Engineer: The target is a polymerase beta nucleotidyltransferase domain-containing protein from Bacteroidota: MKELRLDIKPRAHITRYVFGSAVYSDTPSDIDVAIIYDRQYVSVEDAIAYRRALVNEMRVLNSMMIDAILLSMEEEMEMAFLENAKYLAF

The starting nanobody, numbered sequentially: QVQLQESGGGLVQAGGSLRLSCAASGNINRNEIMGWYRQAPGKEREFVASISRGGIALYADSVKGRFTISRDNAKNTVYLQMNSLKPEDTAVYYCAVGPPSRRYDPDGDAYWGQGTQVTVSS

Co-folded model of the target and the binder:
Amino acid sequence: MKELRLDIKPRAHITRYVFGSAVYSDTPSDIDVAIIYDRQYVSVEDAIAYRRALVNEMRVLNSMMIDAILLSMEEEMEMAFLENAKYLAF
Amino acid sequence: QVQLQESGGGLVQAGGSLRLSCAASGNINRNEIMGWYRQAPGKEREFVASISRGGIALYADSVKGRFTISRDNAKNTVYLQMNSLKPEDTAVYYCAVGPPSRRYDPDGDAYWGQGTQVTVSS
Repeated sequence: MKELRLDIKPRAHITRYVFGSAVYSDTPSDIDVAIIYDRQYVSVEDAIAYRRALVNEMRVLNSMMIDAILLSMEEEMEMAFLENAKYLAF
Repeated sequence: QVQLQESGGGLVQAGGSLRLSCAASGNINRNEIMGWYRQAPGKEREFVASISRGGIALYADSVKGRFTISRDNAKNTVYLQMNSLKPEDTAVYYCAVGPPSRRYDPDGDAYWGQGTQVTVSS
């Protein structure tokens, strides 16, 4: 698994995961990220801003394309997006 | 391959209403979120509203209580009812359809419409 460089710290009520080839490879072509937030505590605008900051920082620090999804907890429960993928919290 | 056809934009006086529609043609996956974004001159494209396949709706704070998003899954169509319109709502409104990944990137998984102009005069 590729070591990911990031200065932005975990935030309460937002959970972030890496998935896809970056979990299985030291040389992935891009990094797939899922960001799940609790909309009771985090507004959709704040979640969008968090995603944007995370993607920009990770892209620069790792010199790689970052594909990040953003879902509220309710949307993830509906989609079961992570249920069908191997993922690691970071 | 998804094609998006937006309609319903136009010129309206402040306090008025418009209803935007966006019909998606082609094969739409089960994880797709439909939504509306807008871009005013000199500004970045910003989130307005989104709705999941199951009806989970999200709104930007600036439009909550005035705008309502809905979708008809049988017609693959998303609607934005815009009430109590203000001059600051003036923008090109874009429909977007796709999974939540890369929805802000033009070459990502999301499909974007051509945009429809909404102009709110004082």

Analyst: Every structure and binding change here is predicted by computer, not measured at the bench.

Engineer: Would R53W, in CDR2, be preferred over the starting design?

Analyst: Yes, it is predicted to bind better, and becomes the template. Both arginine and tryptophan only graze the target's Glu78, and the binder's Arg102 loses its salt bridge to target Asp67, so the contacts leave the gain unexplained.

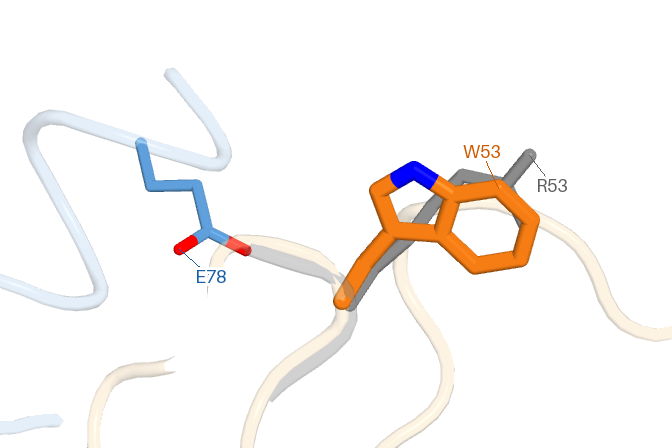
R53W beside target Glu78, with the old side chain gray, the new one orange and target residues blue. In every panel, a dashed line is a polar contact in that particular model; some don't hold up in repeat predictions, and the text doesn't count them.

Engineer: Is the CDR3 mutant P100E a stronger binder?

Analyst: No, it is predicted to be weaker. Proline rests against the target's Ile69, Leu71 and Met79. Glutamate trades Met79 for Leu70 and brings a negative charge near target Glu75, probably a poor match for a greasy patch with an acidic neighbor.

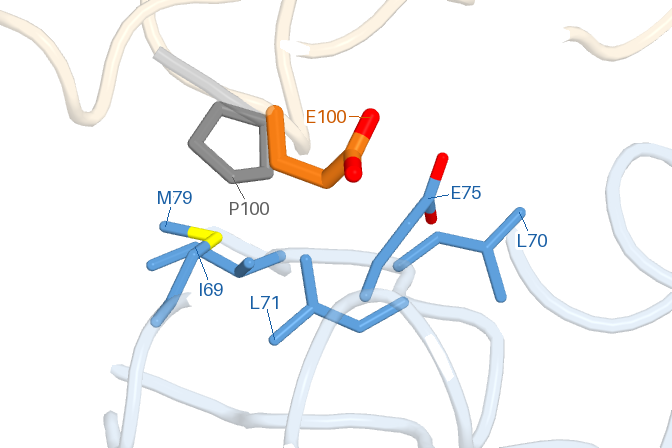
P100E with target Ile69, Leu70, Leu71, Glu75 and Met79.

Engineer: Can Y59L, in CDR2, out-bind the template?

Analyst: No, the prediction is roughly a tie, so the template stays. Tyrosine skims the target's Val44 and Glu45, and leucine skims only Val44. The binder's Ile56 also slips off target Glu78, apparently at little cost.

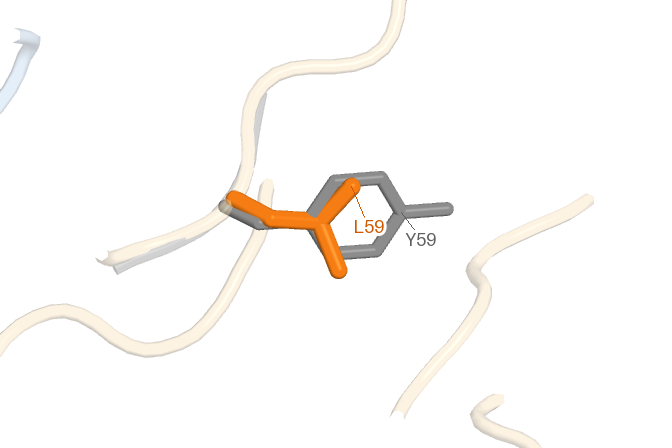
Y59L, with no target residue close enough to draw.

Engineer: Would S52R, also in CDR2, be preferred?

Analyst: No, the template is predicted to bind far better. Serine hydrogen-bonds to the target's Glu78, while the arginine mutant cannot be placed reliably. A positive charge might seem to suit glutamate, but the site may need serine's short, precisely placed hydroxyl.

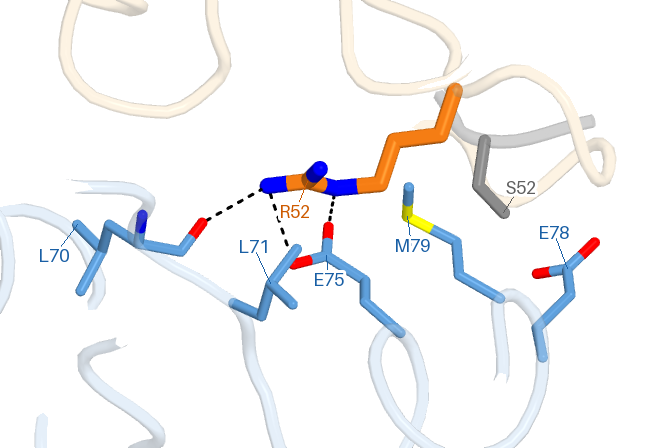
S52R with target Leu70, Leu71, Glu75, Glu78 and Met79.

Engineer: Does combining A57P in CDR2 with S101R and Y104D in CDR3 make a stronger binder?

Analyst: No, a weaker one in the model. Pro57 keeps alanine's backbone hydrogen bond to target Arg39. Arg101 gives up serine's packing on target Ile69, and Asp104 keeps tyrosine's contact with target Ile48 but loses Leu70. Reduced packing may outweigh a new backbone bond between binder Pro100 and that leucine, though no edit can be singled out.

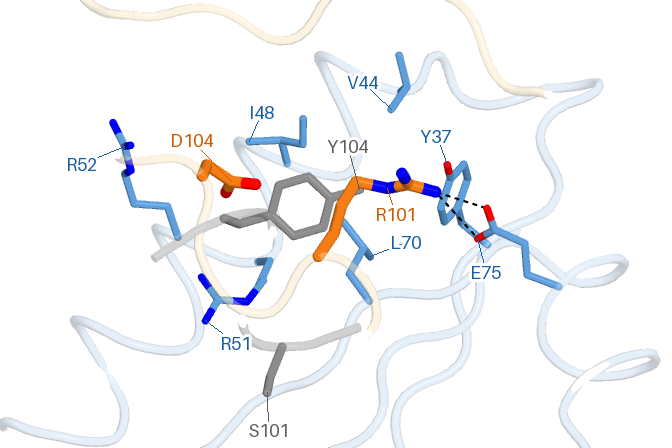
Y104D and S101R with target Tyr37, Val44, Ile48, Arg51, Arg52, Leu70 and Glu75.

Engineer: Can R30K in CDR1, with Y59D and the CDR3 edit D105N, out-bind the template?

Analyst: No, it is expected to fall short. Binder position 30 has no lasting contact either way, and position 105 still just brushes target Arg51. Asp59 gains a salt bridge to target Arg39, while binder Ile56 leaves target Glu78. The cause is unclear, but a new salt bridge evidently does not guarantee improvement.

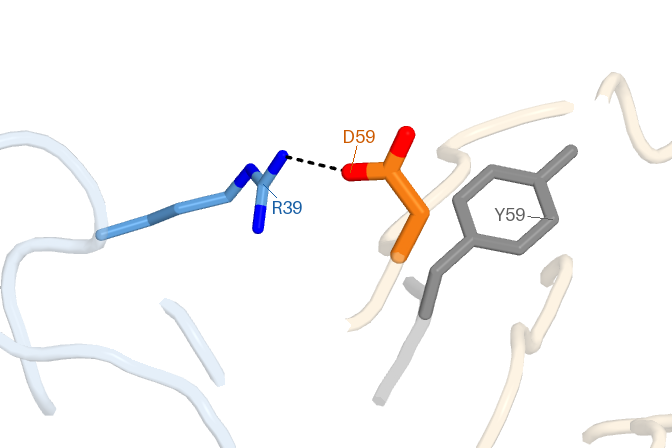
Y59D with target Arg39.

Engineer: Would S52G be preferred over the template?

Analyst: No, the prediction strongly favors the template, and the mutant has no dependable binding arrangement. Glycine removes the hydroxyl that bonds to target Glu78. It adds no bulk, so crowding alone cannot explain this position's sensitivity.

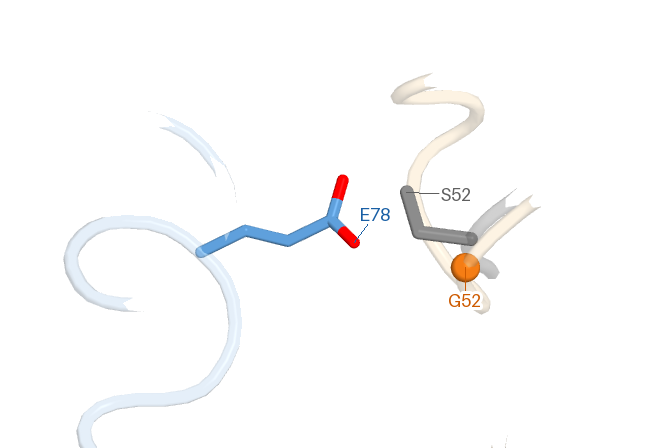
S52G with target Glu78.

Engineer: Is S52D a stronger binder?

Analyst: No, it is predicted to be much weaker, again without a trustworthy pose. Aspartate would replace a hydrogen-bond donor with a negative charge facing target Glu78. Taken together, the substitutions suggest a need for a small, neutral donor.

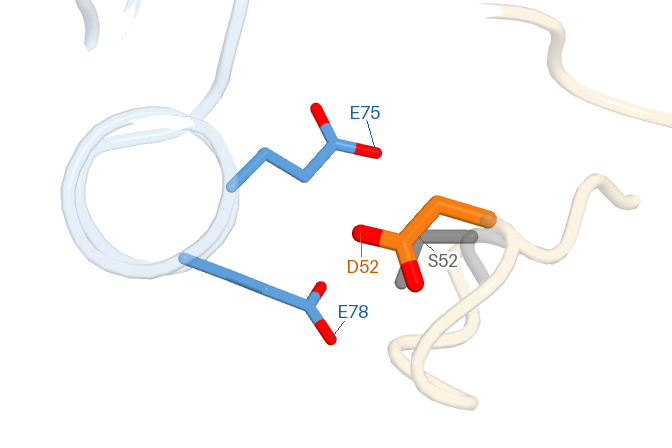
S52D with target Glu75 and Glu78.

Engineer: Can I56A in CDR2, with R103K and D105E in CDR3, out-bind the template?

Analyst: No, it falls far short in the prediction and finds no convincing placement. In the template, Ile56 lies against target Glu74, Glu75 and Glu78, Arg103 bonds to the target's Leu70 backbone and pairs with Glu75, and Asp105 grazes target Arg51. Shrinking the isoleucine could cost packing, but the edits' effects cannot be separated.

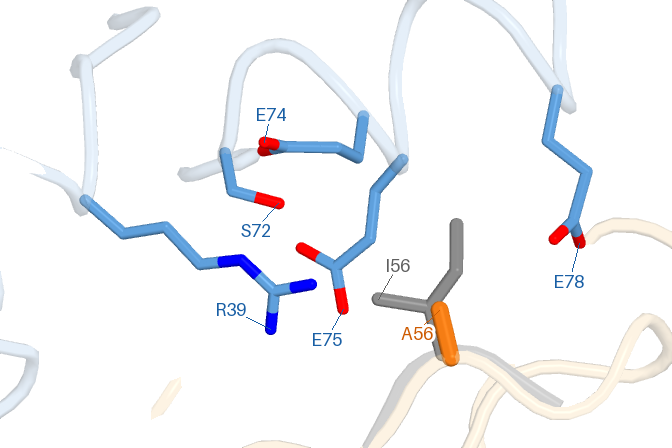
I56A, laid onto the template's pose, with target Arg39, Ser72, Glu74, Glu75 and Glu78.

Engineer: Would R103T be preferred?

Analyst: Yes, it is predicted to bind better and is the new template. Threonine makes no lasting contact, giving up arginine's bonds to target Leu70 and Glu75. However, the binder's Tyr104 now packs against that glutamate and hydrogen-bonds to it, and binder Ala60 takes over from Asp61 in packing on target Glu45. The shorter side chain may let the tyrosine settle in.

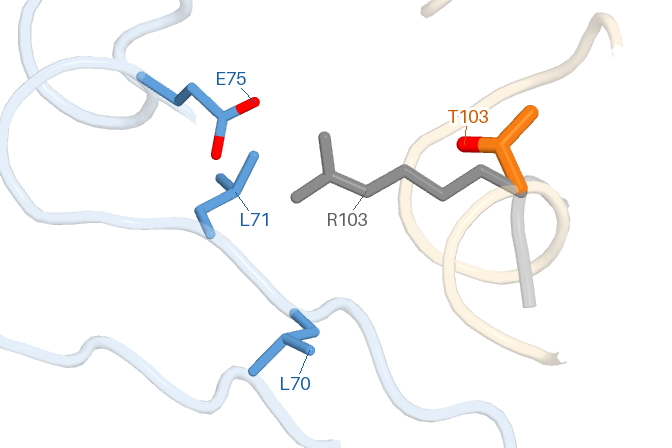
R103T with target Leu70, Leu71 and Glu75.

Engineer: Is P99N, in CDR3, a stronger binder?

Analyst: No, it is computed to be far weaker. Neither residue holds a contact with the target, and binder Ala60 comes away from target Glu45. That explains little, although proline's rigid ring may help shape this loop.

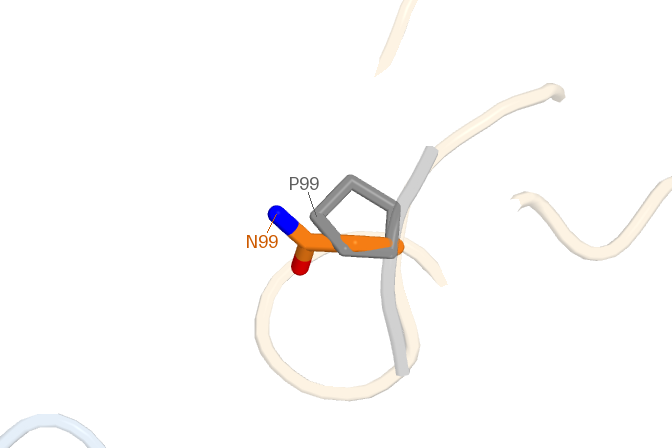
P99N, with no target residue close enough to draw.

Engineer: Can P99N together with E32Y in CDR1 and R102S in CDR3 out-bind the template?

Analyst: Yes, the model says it can, and all three edits enter the template. None of these positions touches the target steadily, before or after. Nearby, binder Pro100 gains a backbone-to-backbone hydrogen bond with target Leu70, and binder Ser101 bonds to target Asp67, while binder Glu44 loses a salt bridge to target Arg52. CDR3 may sit better against the target's strand. Since P99N alone does badly, its effect seems to depend on the accompanying edits.

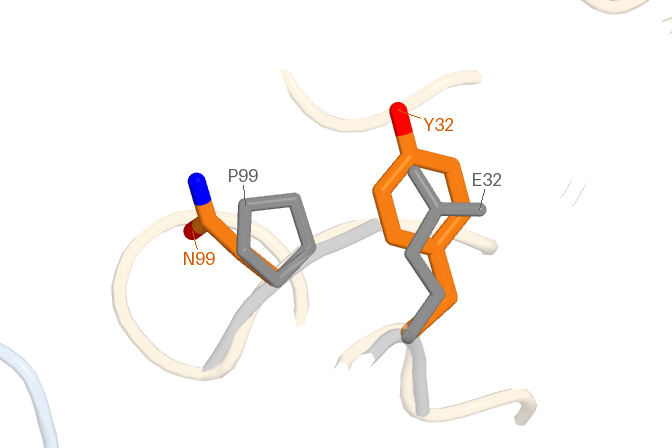
E32Y and P99N, with no target residue close enough to draw.

Engineer: Would Y104I be preferred over this template?

Analyst: No, the template is predicted to bind much better. Tyrosine spans the target's Ile48, Leu70 and Glu75 and hydrogen-bonds to the glutamate, whereas isoleucine holds none of them. The backbone bonds from binder Pro100 to target Leu70 and binder Ser101 to target Arg51 vanish too. Hydrophobicity alone seems insufficient without the ring's reach and hydroxyl.

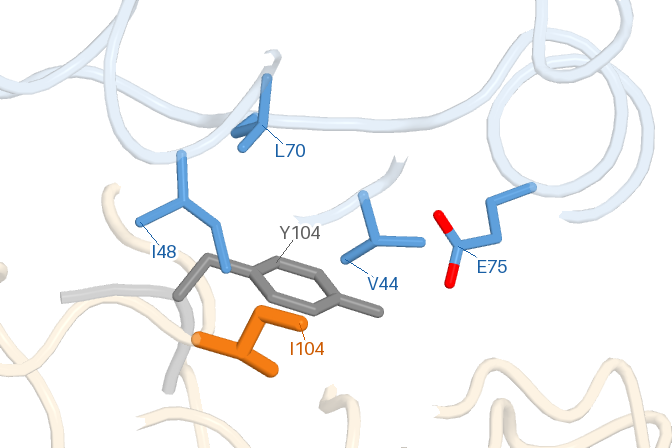
Y104I with target Val44, Ile48, Leu70 and Glu75.

Engineer: Do Y32K, G54R in CDR2 and P106D in CDR3 make a stronger binder?

Analyst: No, a far weaker one by prediction. Binder position 32 remains out of contact. Arg54 keeps glycine's backbone bond to target Glu78 and adds packing there, but Asp106 loses proline's hold on target Ile48. Binder Pro100 and Ser101 also lose their bonds to target Leu70 and Asp67. A loosened CDR3 is plausible, whichever edit causes it.

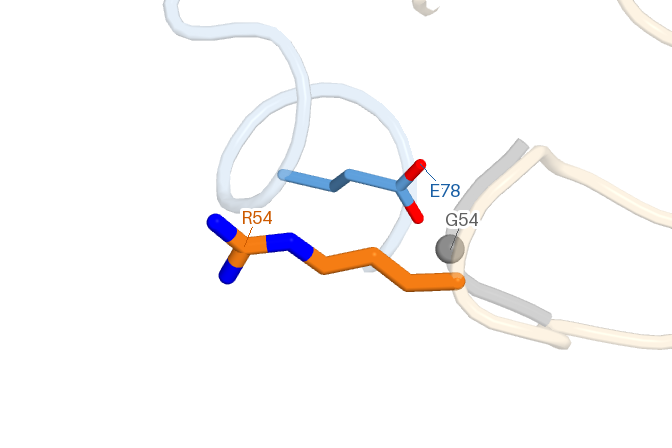
G54R with target Glu78.

Engineer: Can G55N and I56V in CDR2, plus P100Y, out-bind the template?

Analyst: No, it is expected to fall well short. Binder position 55 still skims target Glu78, and Val56 keeps isoleucine's contacts with target Glu74 and Glu75. Tyr100 retains proline's contacts and adds target Ile69 and Glu75, but binder Ile33 loses target Met79. The larger ring might displace it, though the contacts hardly account for so large a drop.

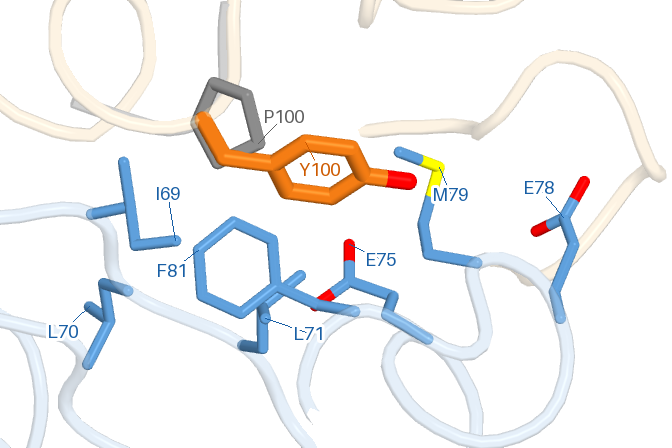
P100Y with target Ile69, Leu70, Leu71, Glu75, Glu78, Met79 and Phe81.

Engineer: Would L58G and Y59F in CDR2, with Y104D, be preferred?

Analyst: No, the prediction heavily favors the template and leaves this mutant's position uncertain. The edits remove Leu58, which packs against target Arg39 and Val44, and Tyr104, with its broad contact. Tyr59 only grazes that valine. Losing the tyrosine ring at 104 fits the Y104I result, but the other edits may contribute.

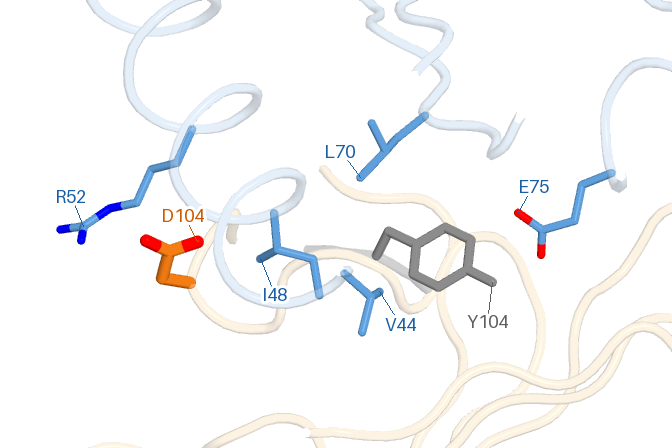
Y104D, laid onto the template's pose, with target Val44, Ile48, Arg52, Leu70 and Glu75.

Engineer: Is L58Y a stronger binder?

Analyst: No, it is modelled as weaker. Tyrosine keeps leucine's contacts, reaches the target's Ser72 and Glu75, and hydrogen-bonds to Ser72 and Glu74. Yet binder Ala57 loses its backbone bond to target Arg39, and binder Lys64 comes near that like-charged arginine. The ring may shift CDR2 enough to outweigh its additions.

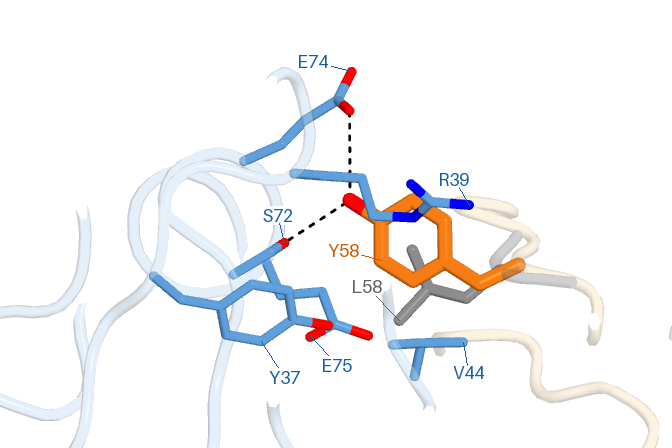
L58Y with target Tyr37, Arg39, Val44, Ser72, Glu74 and Glu75.

Engineer: Which design comes out best overall?

Analyst: The template carrying E32Y, R53W, P99N, R102S and R103T. It is predicted to bind far better than the start, with a confidently modelled interface: QVQLQESGGGLVQAGGSLRLSCAASGNINRNYIMGWYRQAPGKEREFVASISWGGIALYADSVKGRFTISRDNAKNTVYLQMNSLKPEDTAVYYCAVGNPSSTYDPDGDAYWGQGTQVTVSS

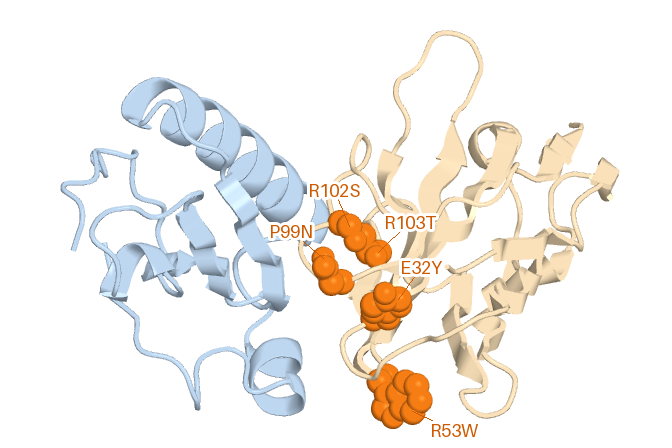
The final complex, with the target pale blue, the binder pale orange and the changed side chains as orange spheres.

Engineer: What does this target want from a binder?

Analyst: The predictions favor a small, neutral donor, serine, at binder position 52, which joins the Gly54 backbone in bonding to target Glu78. They favor tyrosine at binder position 104, covering target Ile48 and Leu70 while bonding to Glu75. Compact, nonpolar Pro100 suits target Leu71 and Met79, and binder Ser101 bonds to target Asp67 and Arg51, with binder Asp105 also pairing with that arginine.

Hydrophobic side chains carry much of the rest: binder Ile33 on target Met79, binder Phe47 and Pro106 on target Ile48, binder Ile56 on target Glu74 and Glu75, and binder Leu58 on target Arg39 and Val44.

The predictions argue against acids at binder positions 52 and 100, a bulky ring at 58, and replacing Ser52 or Tyr104. Extra salt bridges and contacts are no sure gain. The favored edits themselves make little or no contact, and those in CDR3 seem to help by letting their neighbors fit the target.